# Side-chain replacements in an antibody Fv against 8-oxo-dGTP diphosphatase

The target is 8-oxo-dGTP diphosphatase from Alteromonadaceae: MANLAKHVQVAVGVITRNDQFFVCRRRAHQHQGNKWEFPGGKIDLDESPEHALRRELSEEIGIIARAYFHLLNLDFSYPDKKVSLHVFVVSDFSGEAYGAEGQESKWVGFNDLLSLDFPDANRTIIEKLALIRG

The starting Fv, numbered sequentially along each chain, is: VH: EVQLVQSGAEVKKPGASVKVSCKASGYSLQEAVIHWVRQAPGQGLEWIGGIVPGLRMRFYRRKFQGRVTMTADTSTSTVYMELSSLRSEDTAVYYCARGLHSEEPEWYWGQGTLVTVSS VL: DVQVTQSPSSLSASVGDRVTITCRSSESSSSPNGLNYLSWYLHKPGKAPQLLIYEASNRLSGVPDRFSGSGSGTDFTLTISSLQPEDFATYYCQQDRGPTHTFGQGTKVEIK

Here is the predicted structure of the unmutated complex.
Amino acid sequence: MANLAKHVQVAVGVITRNDQFFVCRRRAHQHQGNKWEFPGGKIDLDESPEHALRRELSEEIGIIARAYFHLLNLDFSYPDKKVSLHVFVVSDFSGEAYGAEGQESKWVGFNDLLSLDFPDANRTIIEKLALIRG
Amino acid sequence: EVQLVQSGAEVKKPGASVKVSCKASGYSLQEAVIHWVRQAPGQGLEWIGGIVPGLRMRFYRRKFQGRVTMTADTSTSTVYMELSSLRSEDTAVYYCARGLHSEEPEWYWGQGTLVTVSS
Amino acid sequence: DVQVTQSPSSLSASVGDRVTITCRSSESSSSPNGLNYLSWYLHKPGKAPQLLIYEASNRLSGVPDRFSGSGSGTDFTLTISSLQPEDFATYYCQQDRGPTHTFGQGTKVEIK
């Protein structure tokens, strides 16, 4: 019996400025530790994806998103869960992005995104960005 | 006040190209998503594609892949949609529309540009 | 690309009638947590399309409460509970999941 008893909803922010992208490093002890990721987090059960995006970005990287738009949704099935990513591009914000939870973080150009080690879900976002960039 | 002003009507022969402009005022193109939608006579609305000038991103409906090019000139706050290899069925009113960023679902529409393709 | 089909393509109705328009998409327009990527527009000749309903059921501010939307997955409905003279127009659903958008072919609501 294929059981999708757990369906995790995640808001993901592709934070952009000056043709650069802000990425964070997962801590070594976490699942897929030391890989890079776009900032974001789980959407609470009674929370919109947009509210989750703003909340997670404030908590994790210290910014207040001002301009953002939905880019796409991505769905992934794993043996024990289904994950839906609600991917937003954030093009304007106040504050300076940094690893507010102590995580390593940096601004990188698009070519560096192609070479960094990401989890499969985040790698799929990068591949989609590559296809739509002109 | 946000305003989108499009270039004037065009008459083209089959096989030619048309380039429609959409000038934004009261709003920065850097954070915008600009959509292009057309309506042929007696037909419904048809989304052609969109451009995000600040991120160099373009999205085209598969039907238009290879025939449409969207560009932006941020110094003049203008977006362009060029459609090539025109056919008579491309006769339509072409609209640009700004998608609001953040939490507002409503688009702001340009006045439309009639493109007529005839022999 | 997602295909979106409206039903009926046209209908005739009188002021005061209850009108129901359906929209079906070739792929699910819903997230598992209930967010629906489906909007309804009213369009009159010579005017810009007017958003009525977003996220399947949320009325835009200023839209009369006679307009309501419902549905999830691949099936969505716009209902006008009591048709008014200004409601004779063409109605479109729009699916906006992902970077591309698809309008339905439209439903023309005509005076009987």

All structures and effects on binding are computed estimates, untested by experiment.

## Heavy Q30T

Heavy Q30T is predicted to stabilize binding. Glutamine at this CDR-H1 position makes no lasting contact, while threonine just grazes target S91. So small a contact hardly explains the gain, but the mutant becomes the running best.

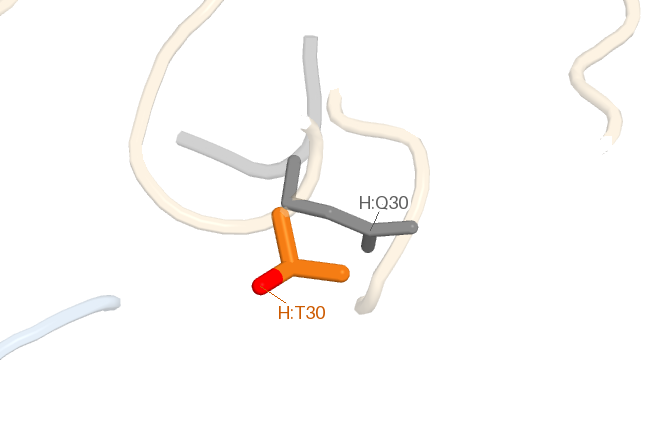
Heavy Q30T, with the old side chain gray and the new one orange; target residues, blue in close-ups, are too distant to appear here. Dashes in these pictures mark polar contacts in a single prediction; the description keeps to bonds found in a majority of the models.

## Heavy F59D

Heavy F59D probably impairs binding severely. The CDR-H2 phenylalanine rests against target F69, L71 and I132, whereas the aspartate mutant cannot be placed reliably. A carboxylate is costly to strip of water and presumably suits this nonpolar patch poorly. Phenylalanine stays.

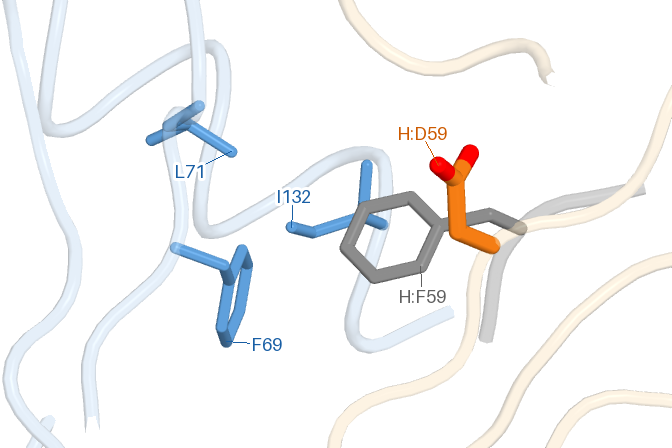
Heavy F59D, laid onto the earlier pose, with target F69, L71 and I132.

## Heavy L55F

For heavy L55F, the prediction is reduced binding. Leucine in CDR-H2 touches target T16 and forms a backbone hydrogen bond to R133. Phenylalanine reaches target V14, T16, F21, V89 and L129 but lacks that bond. The broader contact may not repay the cost of accommodating the ring, and leucine is retained.

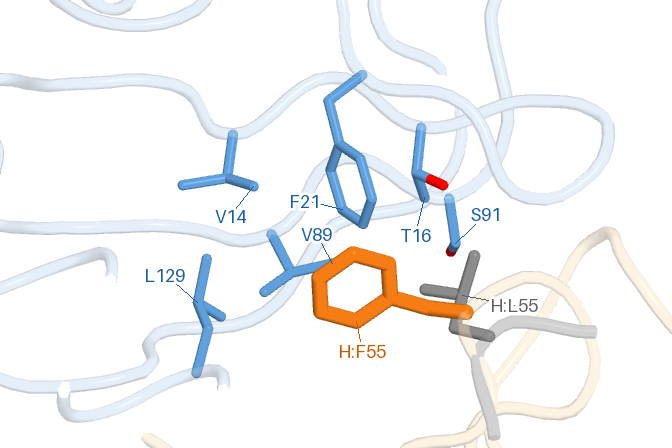
Heavy L55F with target V14, T16, F21, V89, S91 and L129.

## Heavy E31Y, heavy H101Q and light L35Y

The modeled outcome of heavy E31Y, heavy H101Q and light L35Y is a large loss of engagement. In the running best, heavy E31 meets target S91 and D92, heavy H101 in CDR-H3 lies against target Y68, and light L35 in CDR-L1 brushes target E50. The mutant has no dependable pose, so blame cannot be apportioned, and it is set aside.

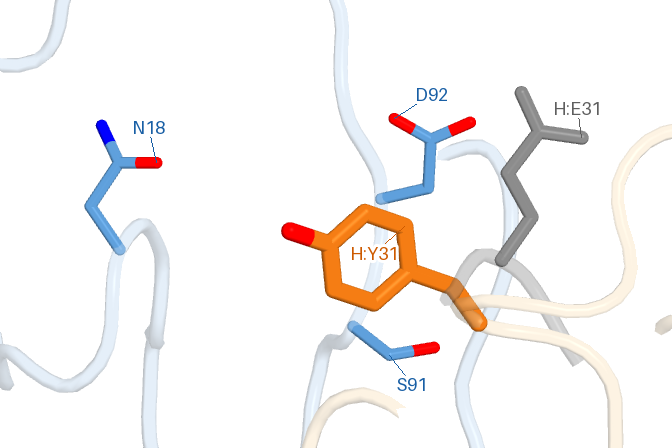
Heavy E31Y with target N18, S91 and D92.

## Heavy H101Q, light P32S and light L35Y

Against the running best, heavy H101Q with light P32S and L35Y is computed to bind far worse. These replacements remove both the imidazole beside target Y68 and the CDR-L1 proline that leans on target Q9 and H86. No credible complex emerges to show which matters, and the running best stands.

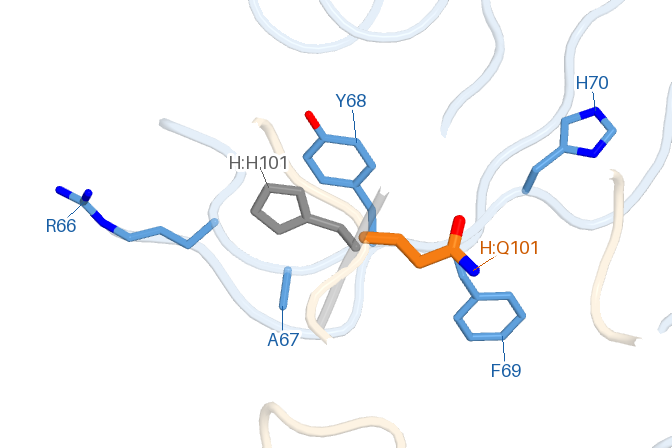
Heavy H101Q with target R66, A67, Y68, F69 and H70.

## Heavy R58F, heavy H101M and light L35R

Heavy R58F and H101M with light L35R are predicted to be strongly destabilizing. Heavy R58 in CDR-H2 pairs its backbone with that of target I132; the mutant's contacts are uncertain, and it is dropped. Like the preceding two, it alters heavy H101 and light L35 together, casting suspicion on both positions.

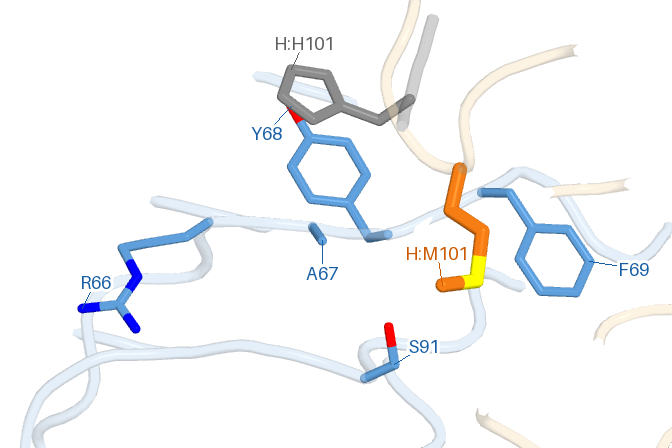
Heavy H101M with target R66, A67, Y68, F69 and S91.

## Light S31W, R97S and G98Q

Light S31W, R97S and G98Q probably weaken binding greatly. Light S31 sits against target P49. In CDR-L3, light R97 skims target H70, N73 and H86, and light G98 makes a backbone hydrogen bond to target H70. Added bulk or lost glycine flexibility could disturb these loops, but no trustworthy pose tests either idea. None is kept.

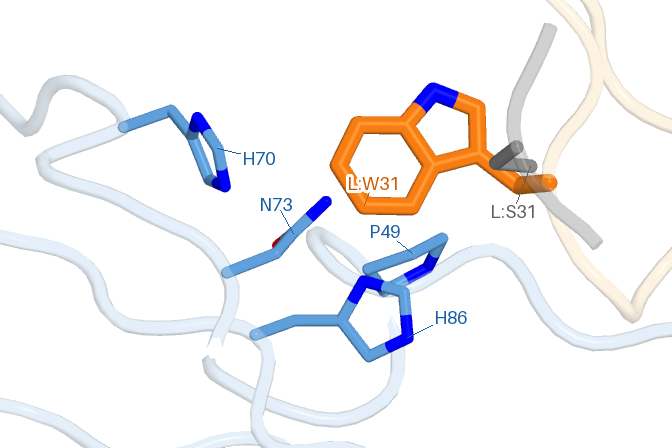
Light S31W with target P49, H70, N73 and H86.

## Heavy R58L, heavy E103H and light R97N

For heavy R58L and E103H with light R97N, the prediction is greatly enhanced binding. Heavy L58 preserves the backbone bond to target I132, which needs no arginine side chain. Heavy E103 has a salt bridge to target R54 and a hydrogen bond to Y68, but lies near the like-charged E50. Histidine avoids that repulsion while contacting and hydrogen bonding to target R54. Light N97 retains only a faint touch on target H70.

The pose shifts, bringing heavy M57 against target F69 and R133, and light Y37 against target H70. Shedding charges may ease this fit, although no replacement earns the credit alone. This mutant becomes the running best.

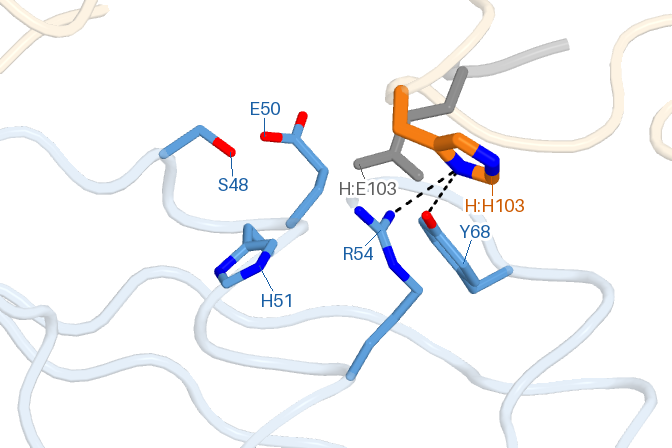
Heavy E103H with target S48, E50, H51, R54 and Y68.

## Heavy M57F

The expected outcome of heavy M57F is essentially no change in engagement. The CDR-H2 methionine already covers target F69, I132 and R133, and phenylalanine adds V89 and L129. The patch appears to accept either hydrophobic side chain without rewarding the extra contact. Methionine stays.

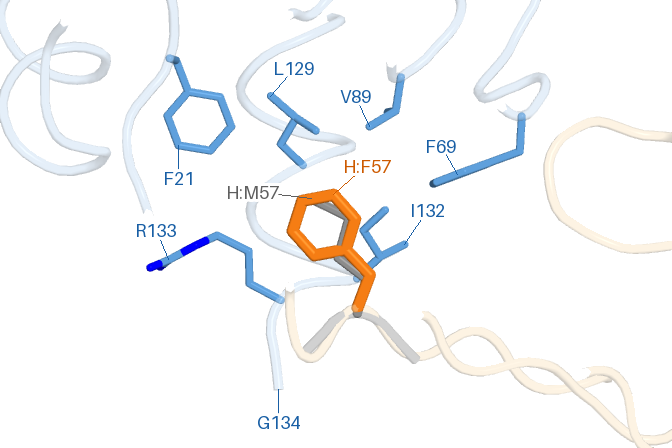
Heavy M57F with target F21, F69, V89, L129, I132, R133 and G134.

## Heavy F59Y

Relative to the running best, heavy F59Y is computed to bind worse. Phenylalanine presses on target F69 and I132, while tyrosine only grazes L71 and I132. The pose moves, and although heavy L55 gains contacts, heavy M57 loses target F69. Together with the aspartate result, this suggests that polar groups fit poorly here. Phenylalanine is retained.

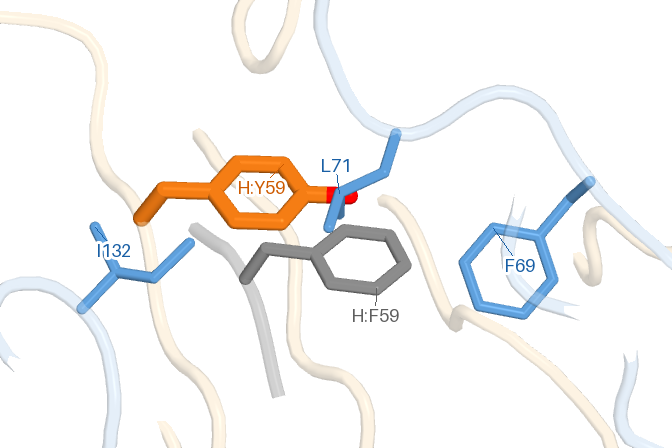
Heavy F59Y with target F69, L71 and I132.

## Light D96P

Light D96P is predicted to destabilize binding sharply. The CDR-L3 aspartate lies against target H70 and hydrogen bonds to it, whereas the mutant finds no convincing placement. Proline both removes the carboxylate and constrains the backbone, and either could be responsible. Aspartate stays.

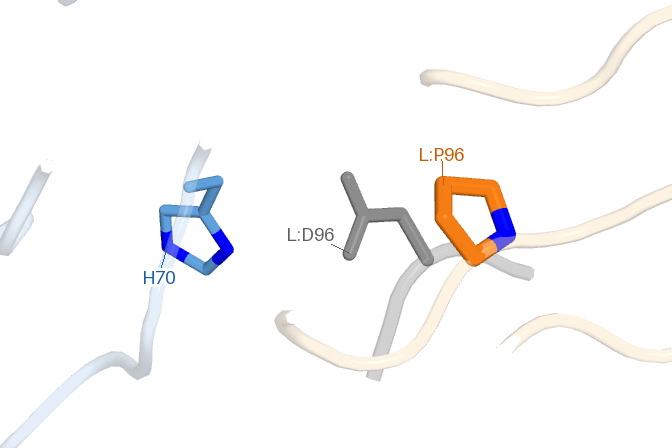
Light D96P with target H70.

## Heavy E31Y, heavy H103E and light L35Y

Heavy E31Y and H103E with light L35Y probably improve binding. Heavy Y31 keeps the backbone bond to target S91, removes a negative charge beside D92, and spreads across R17, S91 and D92. Where light L35 meets target S48 and P49, tyrosine covers Q9, I43, P49 and H86 and hydrogen bonds to the E47 backbone.

The restored heavy E103 rests on target R54 without histidine's hydrogen bond. Nearby, heavy L100 gains contact with target Y68, and heavy S102 gains backbone bonds to target R54 and R66, though heavy M57 loses target R133. The mutant becomes the running best. Both tyrosines fare badly in the earlier mutant that includes heavy H101Q, which implicates that replacement, although the backgrounds also differ.

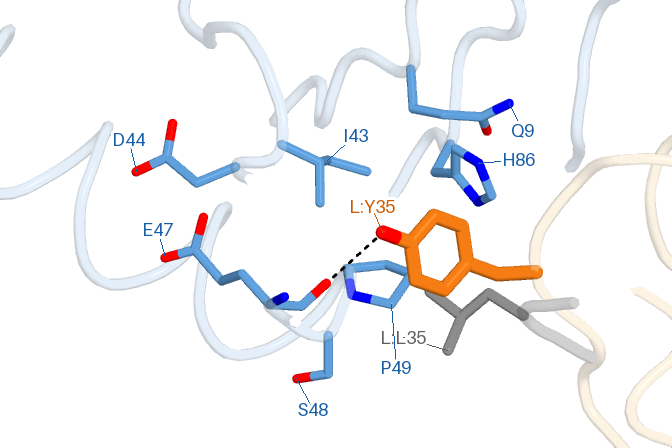
Light L35Y with target Q9, I43, D44, E47, S48, P49 and H86.

## Heavy Y31K, light S31R and light Y37S

For heavy Y31K with light S31R and Y37S, the prediction is much reduced binding. Heavy K31 forms a salt bridge with target D92 but gives up R17, and light R31 forms one with target E50. Light Y37 in CDR-L1 nestles among target P49, H70, H86 and F88 and hydrogen bonds to H86; serine holds none of these, and the pose shifts. The new ion pairs seem unable to replace the aromatic packing, and the mutant is dropped.

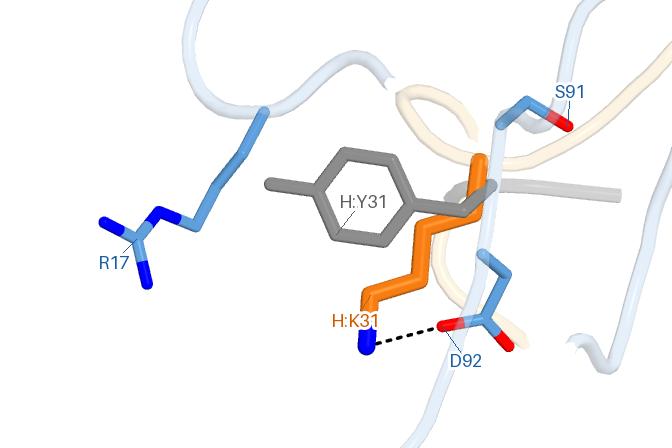
Heavy Y31K with target R17, S91 and D92.

## Light S29T, S31H and D96Y

The modeled outcome of light S29T, S31H and D96Y is a large loss of engagement. Light position 29 has no lasting contact either way. Light H31 trades serine's faint contacts with target D75 and S84 for packing on N73 and H86 and a hydrogen bond to N73. Light Y96 loses target H70, and heavy L100 and S102 lose contacts too. As with proline, removing light D96 is a plausible cause, though it is not isolated here. The running best stands.

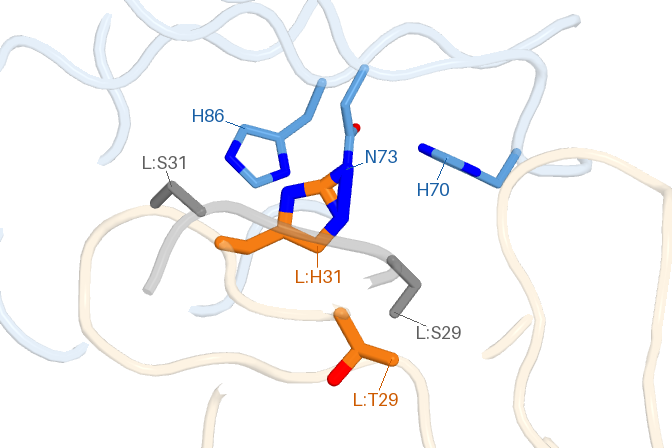
Light S31H and S29T, with the old binder laid onto the new pose, beside target H70, N73 and H86.

## Heavy Q30T, E31Y and R58L with light L35Y and R97N

The best design overall carries these replacements and is predicted to bind far better than the start: VH: EVQLVQSGAEVKKPGASVKVSCKASGYSLTYAVIHWVRQAPGQGLEWIGGIVPGLRMLFYRRKFQGRVTMTADTSTSTVYMELSSLRSEDTAVYYCARGLHSEEPEWYWGQGTLVTVSS VL: DVQVTQSPSSLSASVGDRVTITCRSSESSSSPNGYNYLSWYLHKPGKAPQLLIYEASNRLSGVPDRFSGSGSGTDFTLTISSLQPEDFATYYCQQDNGPTHTFGQGTKVEIK

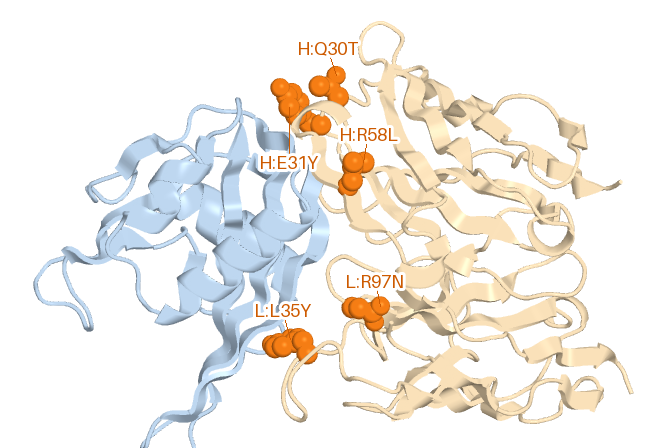
The final complex, with the target pale blue, the binder pale orange and side chains that differ from the start as orange spheres.

The predictions favor a nonpolar CDR-H2 face around target F69, V89 and I132, with phenylalanine at heavy 59, methionine or phenylalanine at heavy 57, and leucine nearby at heavy 55. Heavy 56, 58 and 102 contribute through backbone hydrogen bonds. Aspartate is favored at light 96, opposite target H70. On the weaker evidence of combined replacements, so are histidine at heavy 101 and tyrosines at heavy 31, light 35 and light 37. Threonine helps at heavy 30 for unclear reasons.

The predictions discourage polar groups at heavy 59, a phenyl ring at heavy 55, loss of the light 96 carboxylate, and trading tyrosine packing for salt bridges.